Mutating a minibinder against a nucleoside diphosphate kinase regulator

The target is the nucleoside diphosphate kinase regulator from Alphaproteobacteria.

Target sequence: MEIKMTQGAGTFKKPVIYVTDTDYEVLSRLSDVGGGASAGARLLADELDRAVKVRVDHADAFVTIGSHVKFRDVSNGQVKDVQLVLPKDADINAGRISVLTPVGASLIGLTTNARVQWSGAGMRKREMEILSIEDPKMVA

Starting binder sequence: MSPEEIERLAERARDAFELRAMMQGGDLSEERHAANEAIAIRELNRELGSPEDREALRRAALALFEEQLERYRRALQ

The predicted pose of the binder on its target:
Amino acid sequence: MEIKMTQGAGTFKKPVIYVTDTDYEVLSRLSDVGGGASAGARLLADELDRAVKVRVDHADAFVTIGSHVKFRDVSNGQVKDVQLVLPKDADINAGRISVLTPVGASLIGLTTNARVQWSGAGMRKREMEILSIEDPKMVA
Amino acid sequence: MSPEEIERLAERARDAFELRAMMQGGDLSEERHAANEAIAIRELNRELGSPEDREALRRAALALFEEQLERYRRALQ
């Protein structure tokens, strides 16, 4: 199996995120929740400052609010499948994680094969790779 | 299982514990810590058939969880 490095060159650089105008507005409000104090809110605010606004029909699939995302922890090979949701819809036991969590904020706006690194207080540095992205509105 | 294999499984349990915390907002409070420990150990115990191996995994994993909690507490000071 080949692993492609599309956004992982240089461990200091964060990938550019792609976001629709609608999601940008929603994510901007969410980044202000609680005065922007949480780690996820701070990360989201930083990402939005360098986001590329795109239309929903952008050529590459990218993680949006509602997306089903499969990602791999690069250090141990473990794979997780989650759905990114608004905080009010979060339920970790059902695989729905809030975009305001550190993991959720890390994933938003990324494309398939993107790699990101993150760490939390007292936690080891982790690297994740996006394996697949599915849109929530497959039937309309 | 060898002690080396047990240690690798304990590290997997620690990794799962940390990832779950980051999906919950990064909070390592004692309540959330205990729940996440139980889930991480339970999921790996399904792979082990021997009571001796399960106990060895539990001990090794709990030691790693405590180290993680200590690092978290220090990071907040």

All structures and outcomes here are computed rather than measured, with each mutation's effect inferred from how a prediction rates the interface.

Problem: What happens when the starting binder's first helix takes two mutations, leucine 9 to phenylalanine and methionine 22 to glycine?

Solution: The pair is predicted to improve binding and becomes the running best. Neither residue at position 9 steadily touches the target. Met22 lies against the target's Pro102, Trp118, Gly120 and Met123; glycine gives up that packing but keeps the backbone hydrogen bond to Val103. Binder Asp15 also gains a salt bridge to target Arg126. Less bulk may let the helix settle better, though neither mutation is tested alone.

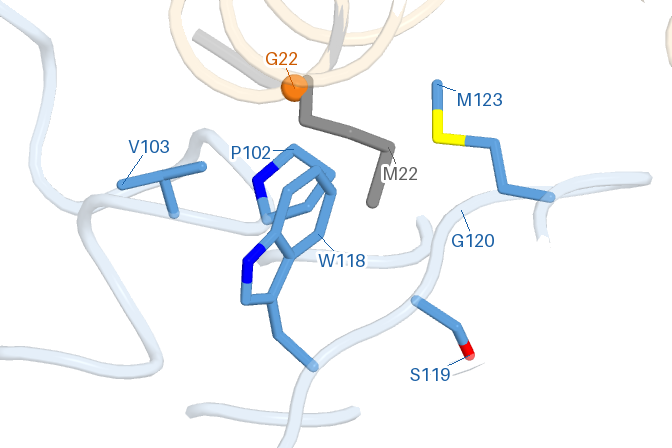
Methionine 22 to glycine near target Pro102, Val103, Trp118 and Met123, with the old side chain gray, the new one orange and target residues blue. These views use one predicted model apiece and draw its polar contacts as dashes; a bond that most other predictions lack is treated as absent in the text.

Problem: How does the running best respond to arginine 14 to tryptophan with methionine 23 to asparagine, both in the first helix?

Solution: This design comes out far behind in the prediction, with no reliable placement on the target. Arg14 sits near the like-charged target Arg124, while Met23 nestles among the target's Ile92, Ile97 and Val103. A short, polar asparagine probably suits that greasy patch poorly, but the tryptophan may share the blame.

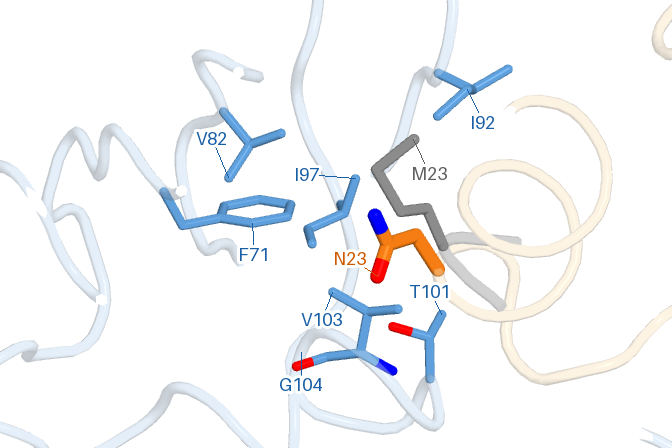
Methionine 23 to asparagine, overlaid on the earlier pose, near target Ile92, Ile97 and Val103.

Problem: What does glutamate 18 to lysine do on its own in the first helix?

Solution: It is predicted to destabilize the complex severely, leaving the binder's position uncertain. Glu18 touches target Met123 and forms a salt bridge with target Arg126. Lysine reverses the charge, likely turning attraction into repulsion.

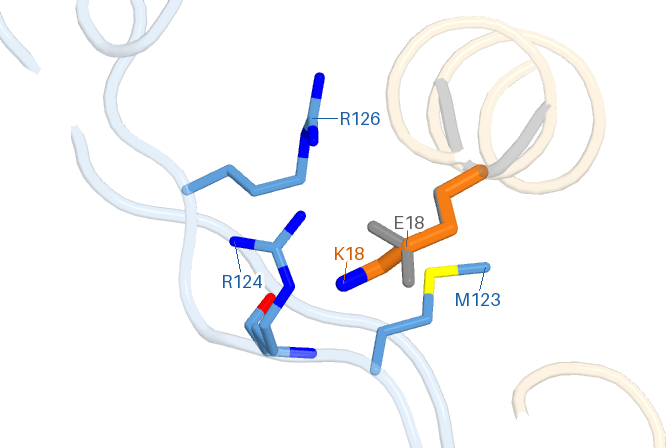
Glutamate 18 to lysine, overlaid on the earlier pose, near target Met123, Arg124 and Arg126.

Problem: What follows from glycine 22 to tryptophan?

Solution: The design is inferior by the score. Tryptophan presses against the target's Pro102, Trp118, Ser119, Gly120 and Met123, but the backbone hydrogen bond to Val103 disappears, as does binder Asp15's salt bridge to target Arg126. The large ring seems to wedge the helix out of place, so added contact need not help.

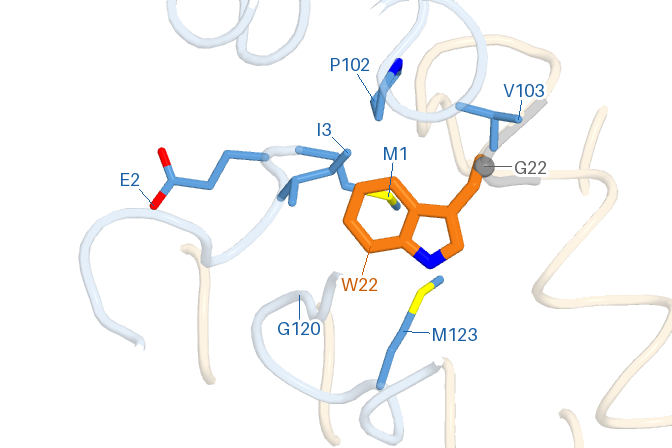
Glycine 22 to tryptophan near target Pro102, Val103, Gly120 and Met123.

Problem: How does glycine 22 to leucine fare alongside methionine 23 to tyrosine?

Solution: Together they are predicted to impair binding. Leu22 meets the target's Met1, Trp118 and Met123 but lacks the backbone bond to Val103. Tyr23 keeps methionine's hydrophobic partners and also reaches target Val82. The missing hydrogen bond echoes the tryptophan design, although a cost from tyrosine cannot be excluded.

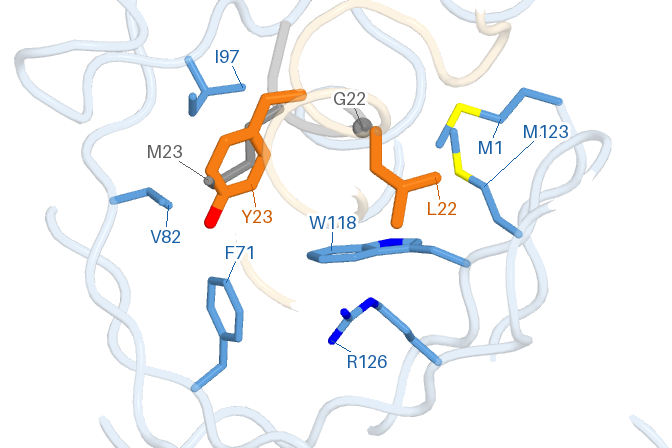
Glycine 22 to leucine and methionine 23 to tyrosine near target Met1, Val82, Ile97, Trp118 and Met123.

Problem: What if glycine 22 to methionine is paired with glutamine 24 to valine, also in the first helix?

Solution: The pair falls far behind in the prediction, and no convincing complex emerges. In the running best, Gly22 bonds to target Val103 and Gln24 rests on target Ile92. Methionine is accommodated in the starting binder, so its return alone seems an incomplete explanation; valine, whose branching is unfavorable in helices, may contribute.

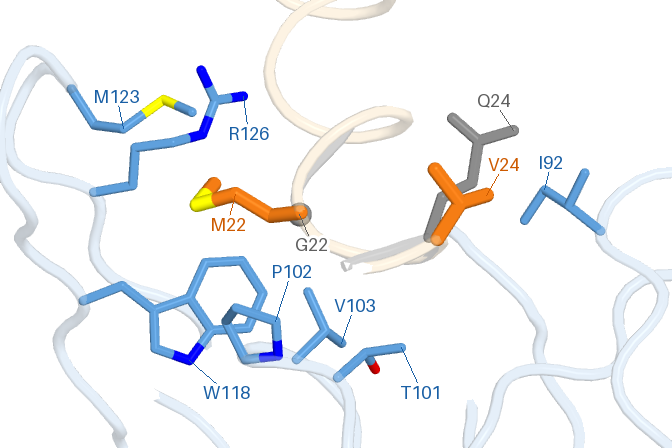
Glycine 22 to methionine and glutamine 24 to valine near target Ile92, Pro102, Val103 and Trp118.

Problem: What is the effect of glutamate 30 to aspartate in the binder's second helix with alanine 63 to proline in its third?

Solution: The design is superior by the score, and both mutations join the running best. Neither position has a lasting contact with the target before or after. Elsewhere, binder Asp15 loses its salt bridge to target Arg126, and binder Gln68 slips off target Met123. The contacts do not explain the gain.

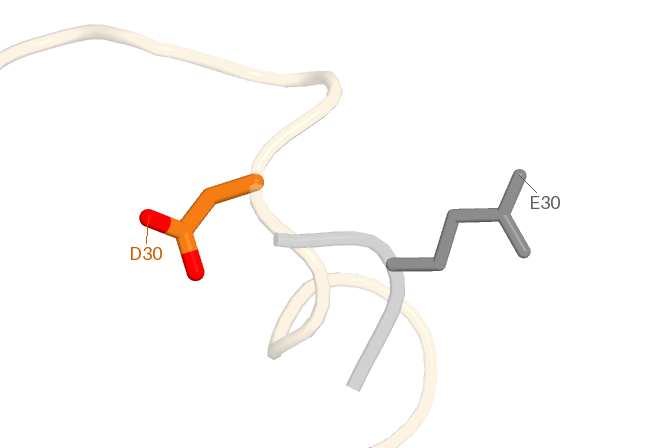
Glutamate 30 to aspartate, with the old binder overlaid on the new pose and no target residue close enough to draw.

Problem: What comes of tyrosine 72 to methionine in the third helix?

Solution: This mutation is predicted to improve binding greatly and is carried into the running best. Tyr72 leans on target Ala121. Methionine instead lies along Gly122 and Met123 in the same target loop, and binder Leu76 takes up the contact with Ala121. A slender, flexible, nonpolar chain apparently fits this loop better than a rigid ring. The gain comes even though binder Arg20 lets go of target Ile92 and Asn93.

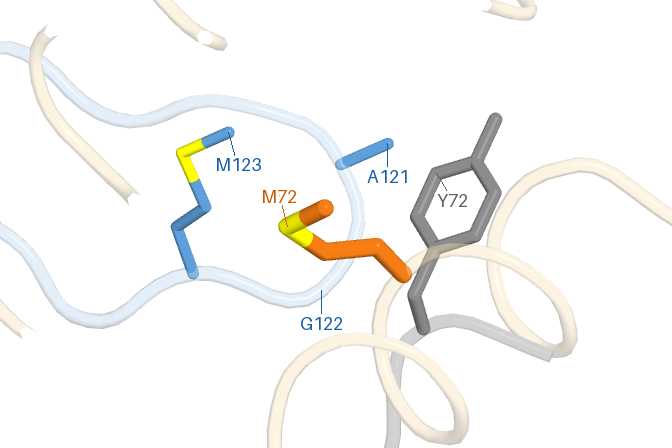
Tyrosine 72 to methionine near target Ala121, Gly122 and Met123.

Problem: How does the first helix handle aspartate 15 to asparagine with glutamine 24 to aspartate?

Solution: The result is far inferior by the score. Asp15 touches the target's Asn76 and Arg126 and forms a salt bridge with Arg124. Neutral asparagine keeps the backbone hydrogen bond to Arg126 but offers Arg124 only a hydrogen bond. Asp24 merely grazes target Ile92 and Thr101, where glutamine sat against Ile92. Lost charge pairing and thinner packing could both matter.

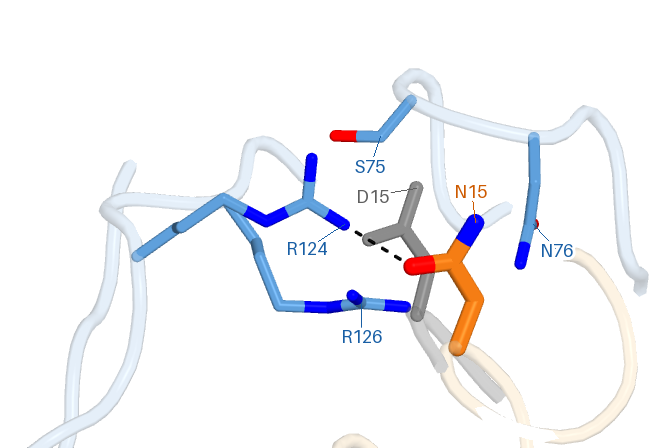
Aspartate 15 to asparagine near target Asn76, Arg124 and Arg126.

Problem: What should we expect from arginine 14 to asparagine with glycine 22 to aspartate?

Solution: The prediction puts this design far behind. Asn14 removes a positive charge near target Arg124 but finds no steady partner. Asp22 keeps the backbone bond to target Val103, touches Pro102 and Gly120, and hydrogen-bonds to the backbone of Ala121. Meanwhile, binder Gln68 loses its hydrogen bond to target Gly122, and Met72 leaves target Met123. Aspartate may disturb the third helix's hold on that loop, though its effect is not isolated.

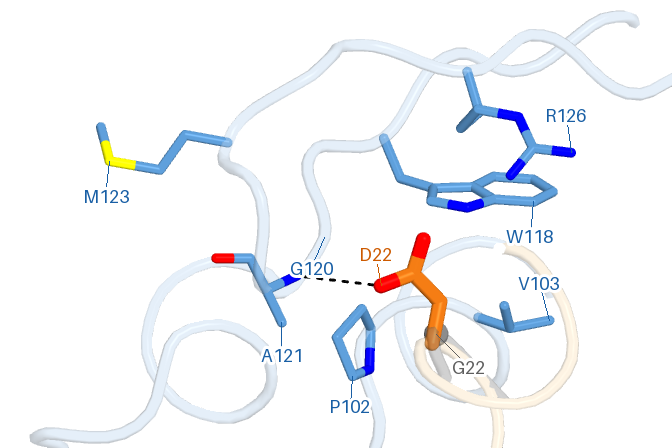
Glycine 22 to aspartate near target Pro102, Val103, Gly120 and Ala121.

Problem: Where does glycine 22 to asparagine with methionine 72 to arginine leave the design?

Solution: The combination is predicted to destabilize the complex. Asn22 retains the backbone bond to target Val103 and adds contact with Pro102, Gly120 and Met123. Arg72 touches target Ala121 in place of Gly122 and Met123, much as tyrosine did. Giving up methionine's fit is a plausible cost, but asparagine may also crowd the site.

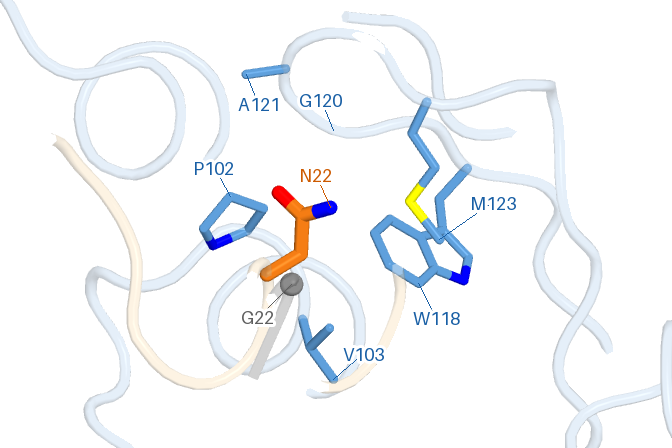
Glycine 22 to asparagine near target Pro102, Val103, Gly120 and Met123.

Problem: What happens with arginine 12 to glutamate in the first helix and glutamate 43 to arginine in the second?

Solution: A large impairment of binding is predicted. Arg12 rests against target Asn76, a contact glutamate does not keep. Glu43 hydrogen-bonds to target Gln78 and forms a salt bridge with Lys80; arginine loses both and puts a positive charge beside that lysine. Binder Leu19 also parts from target Phe71. Repulsion is a likely contributor, though the two reversals cannot be separated.

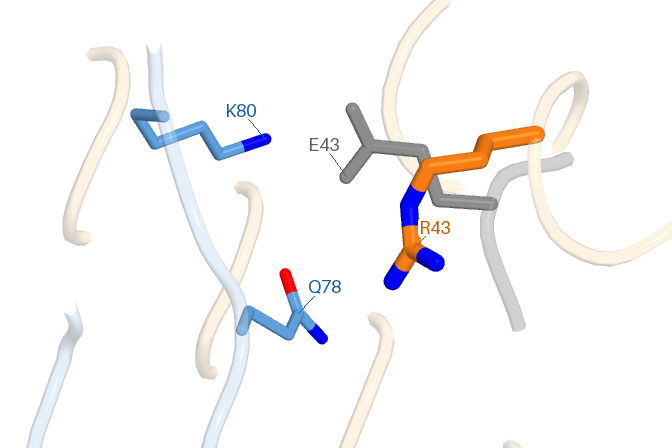
Glutamate 43 to arginine near target Gln78 and Lys80.

Problem: How does glutamate 18 to valine perform with glutamine 68 to arginine in the third helix?

Solution: By the score it is far inferior, and the binder finds no dependable pose. In the running best, Glu18 pairs with the target's Arg124 and Arg126, and Gln68 hydrogen-bonds to the backbone of target Gly122. Valine cannot form salt bridges, and Arg68 would add positive charge near an already basic stretch. Either could be responsible.

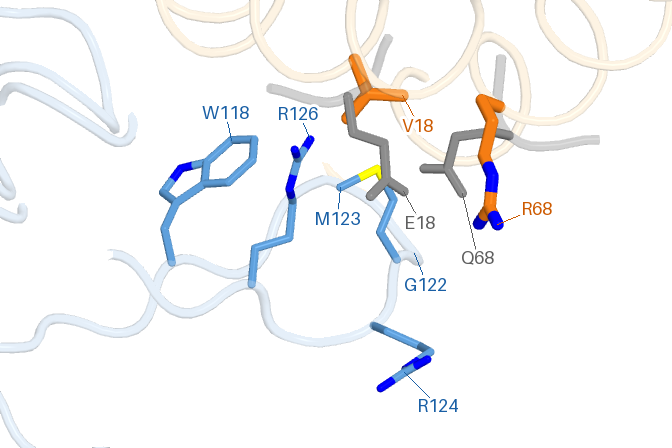
Glutamate 18 to valine and glutamine 68 to arginine near target Gly122, Arg124 and Arg126.

Problem: What about glutamate 18 to arginine with methionine 72 to asparagine?

Solution: These are predicted to destabilize the complex greatly, and its arrangement is unresolved. Arg18 would face the target arginines that glutamate attracts, recalling the lysine design. Asn72 is shorter and more polar than the methionine that covers target Gly122 and Met123. Both substitutions plausibly hurt.

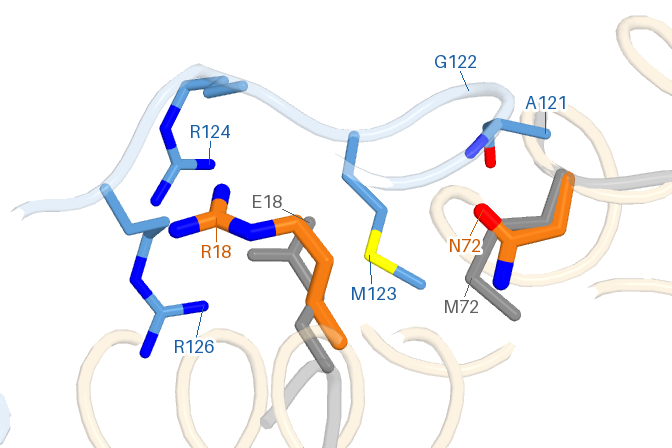
Glutamate 18 to arginine and methionine 72 to asparagine, overlaid on the earlier pose, near target Gly122, Met123, Arg124 and Arg126.

Problem: What does leucine 19 to tyrosine do in the first helix?

Solution: Alone, it comes out far behind in the prediction, without a trustworthy pose. Leu19 tucks against the target's Phe71, Asp73, Lys80 and Trp118, all on strands. Tyrosine's longer, rigid ring and hydroxyl probably do not fit the space that leucine fills.

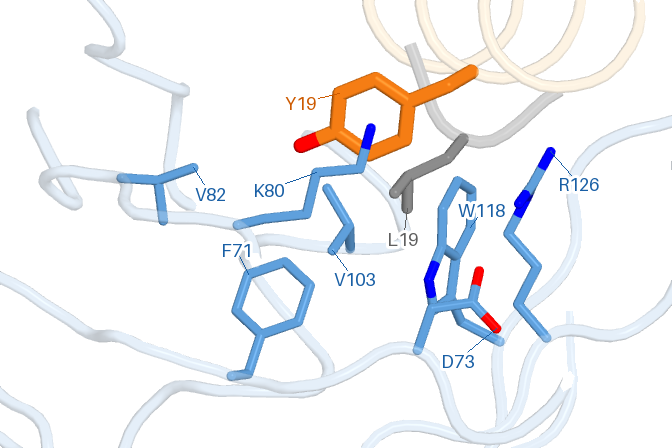
Leucine 19 to tyrosine near target Phe71, Asp73, Lys80 and Trp118.

Problem: How do methionine 23 to isoleucine and glutamate 43 to glutamine work together?

Solution: They are predicted to impair binding severely, and the binder cannot be placed with assurance. Isoleucine remains hydrophobic, but its shorter, branched shape may not reach among target Ile92, Ile97 and Val103 as methionine does. Glutamine could still hydrogen-bond to target Gln78 but has no charge to pair with Lys80. Their separate costs are unknown.

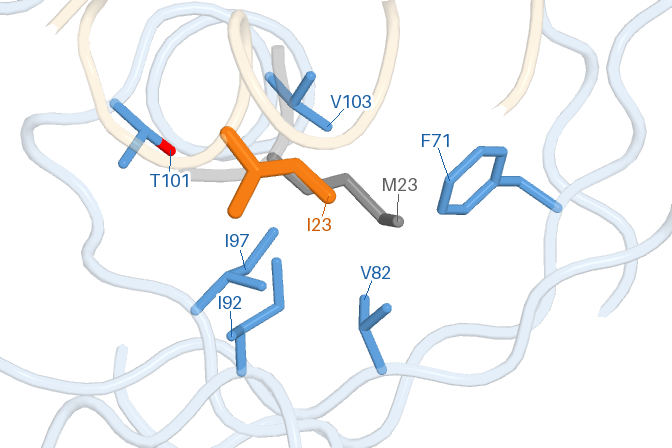
Methionine 23 to isoleucine near target Ile92, Ile97 and Val103.

Problem: What results from aspartate 15 to glutamate with glutamine 24 to valine?

Solution: The design scores as far inferior to the running best. Glu15 keeps the negative charge and hydrogen-bonds to target Asn76, but loses the salt bridge to Arg124 and the backbone bond to Arg126. Val24 still touches target Ile92. Side-chain length therefore seems to matter at position 15, although valine, also present in an earlier poorly scoring design, remains a suspect.

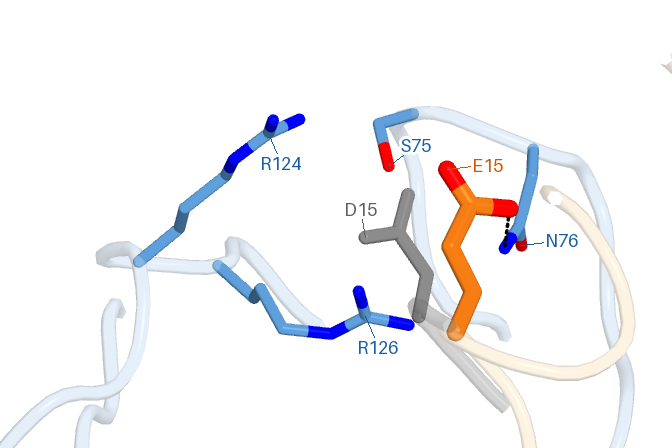
Aspartate 15 to glutamate near target Asn76, Arg124 and Arg126.

The overall best design carries leucine 9 to phenylalanine, methionine 22 to glycine, glutamate 30 to aspartate, alanine 63 to proline and tyrosine 72 to methionine. It comes out far ahead of the starting binder in the prediction, with a confidently modelled interface.

Final binder sequence: MSPEEIERFAERARDAFELRAGMQGGDLSDERHAANEAIAIRELNRELGSPEDREALRRAALPLFEEQLERMRRALQ

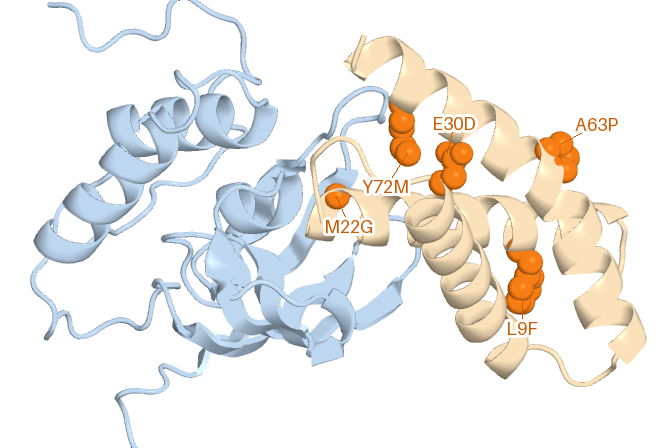
The whole final complex, with the target pale blue, the binder pale orange and side chains that differ from the start as orange spheres.

The predictions favor a binder that meets this target's positive charges with acids: Asp15 and Glu18 facing target Arg124 and Arg126, and Glu43 facing target Lys80. Between these they favor well-fitted nonpolar side chains, with Leu19 against target Phe71 and Trp118, and Met23 among target Ile92, Ile97 and Val103. Glycine is preferred at binder position 22, where the backbone bonds to target Val103. Along the target loop from Ala121 to Met123, flexible Met72 gives the clearest gain, flanked by binder Gln68, Ala75 and Leu76.

The clearest things to avoid, each tested alone, are a positive charge at binder position 18 and large aromatic rings at 19, 22 and 72. Paired mutations also argue, less firmly, against losing the acids at 15 and 43, lengthening Asp15, or replacing Met23 or Gln24. Throughout, the predictions favor matched charge and close fit over added bulk.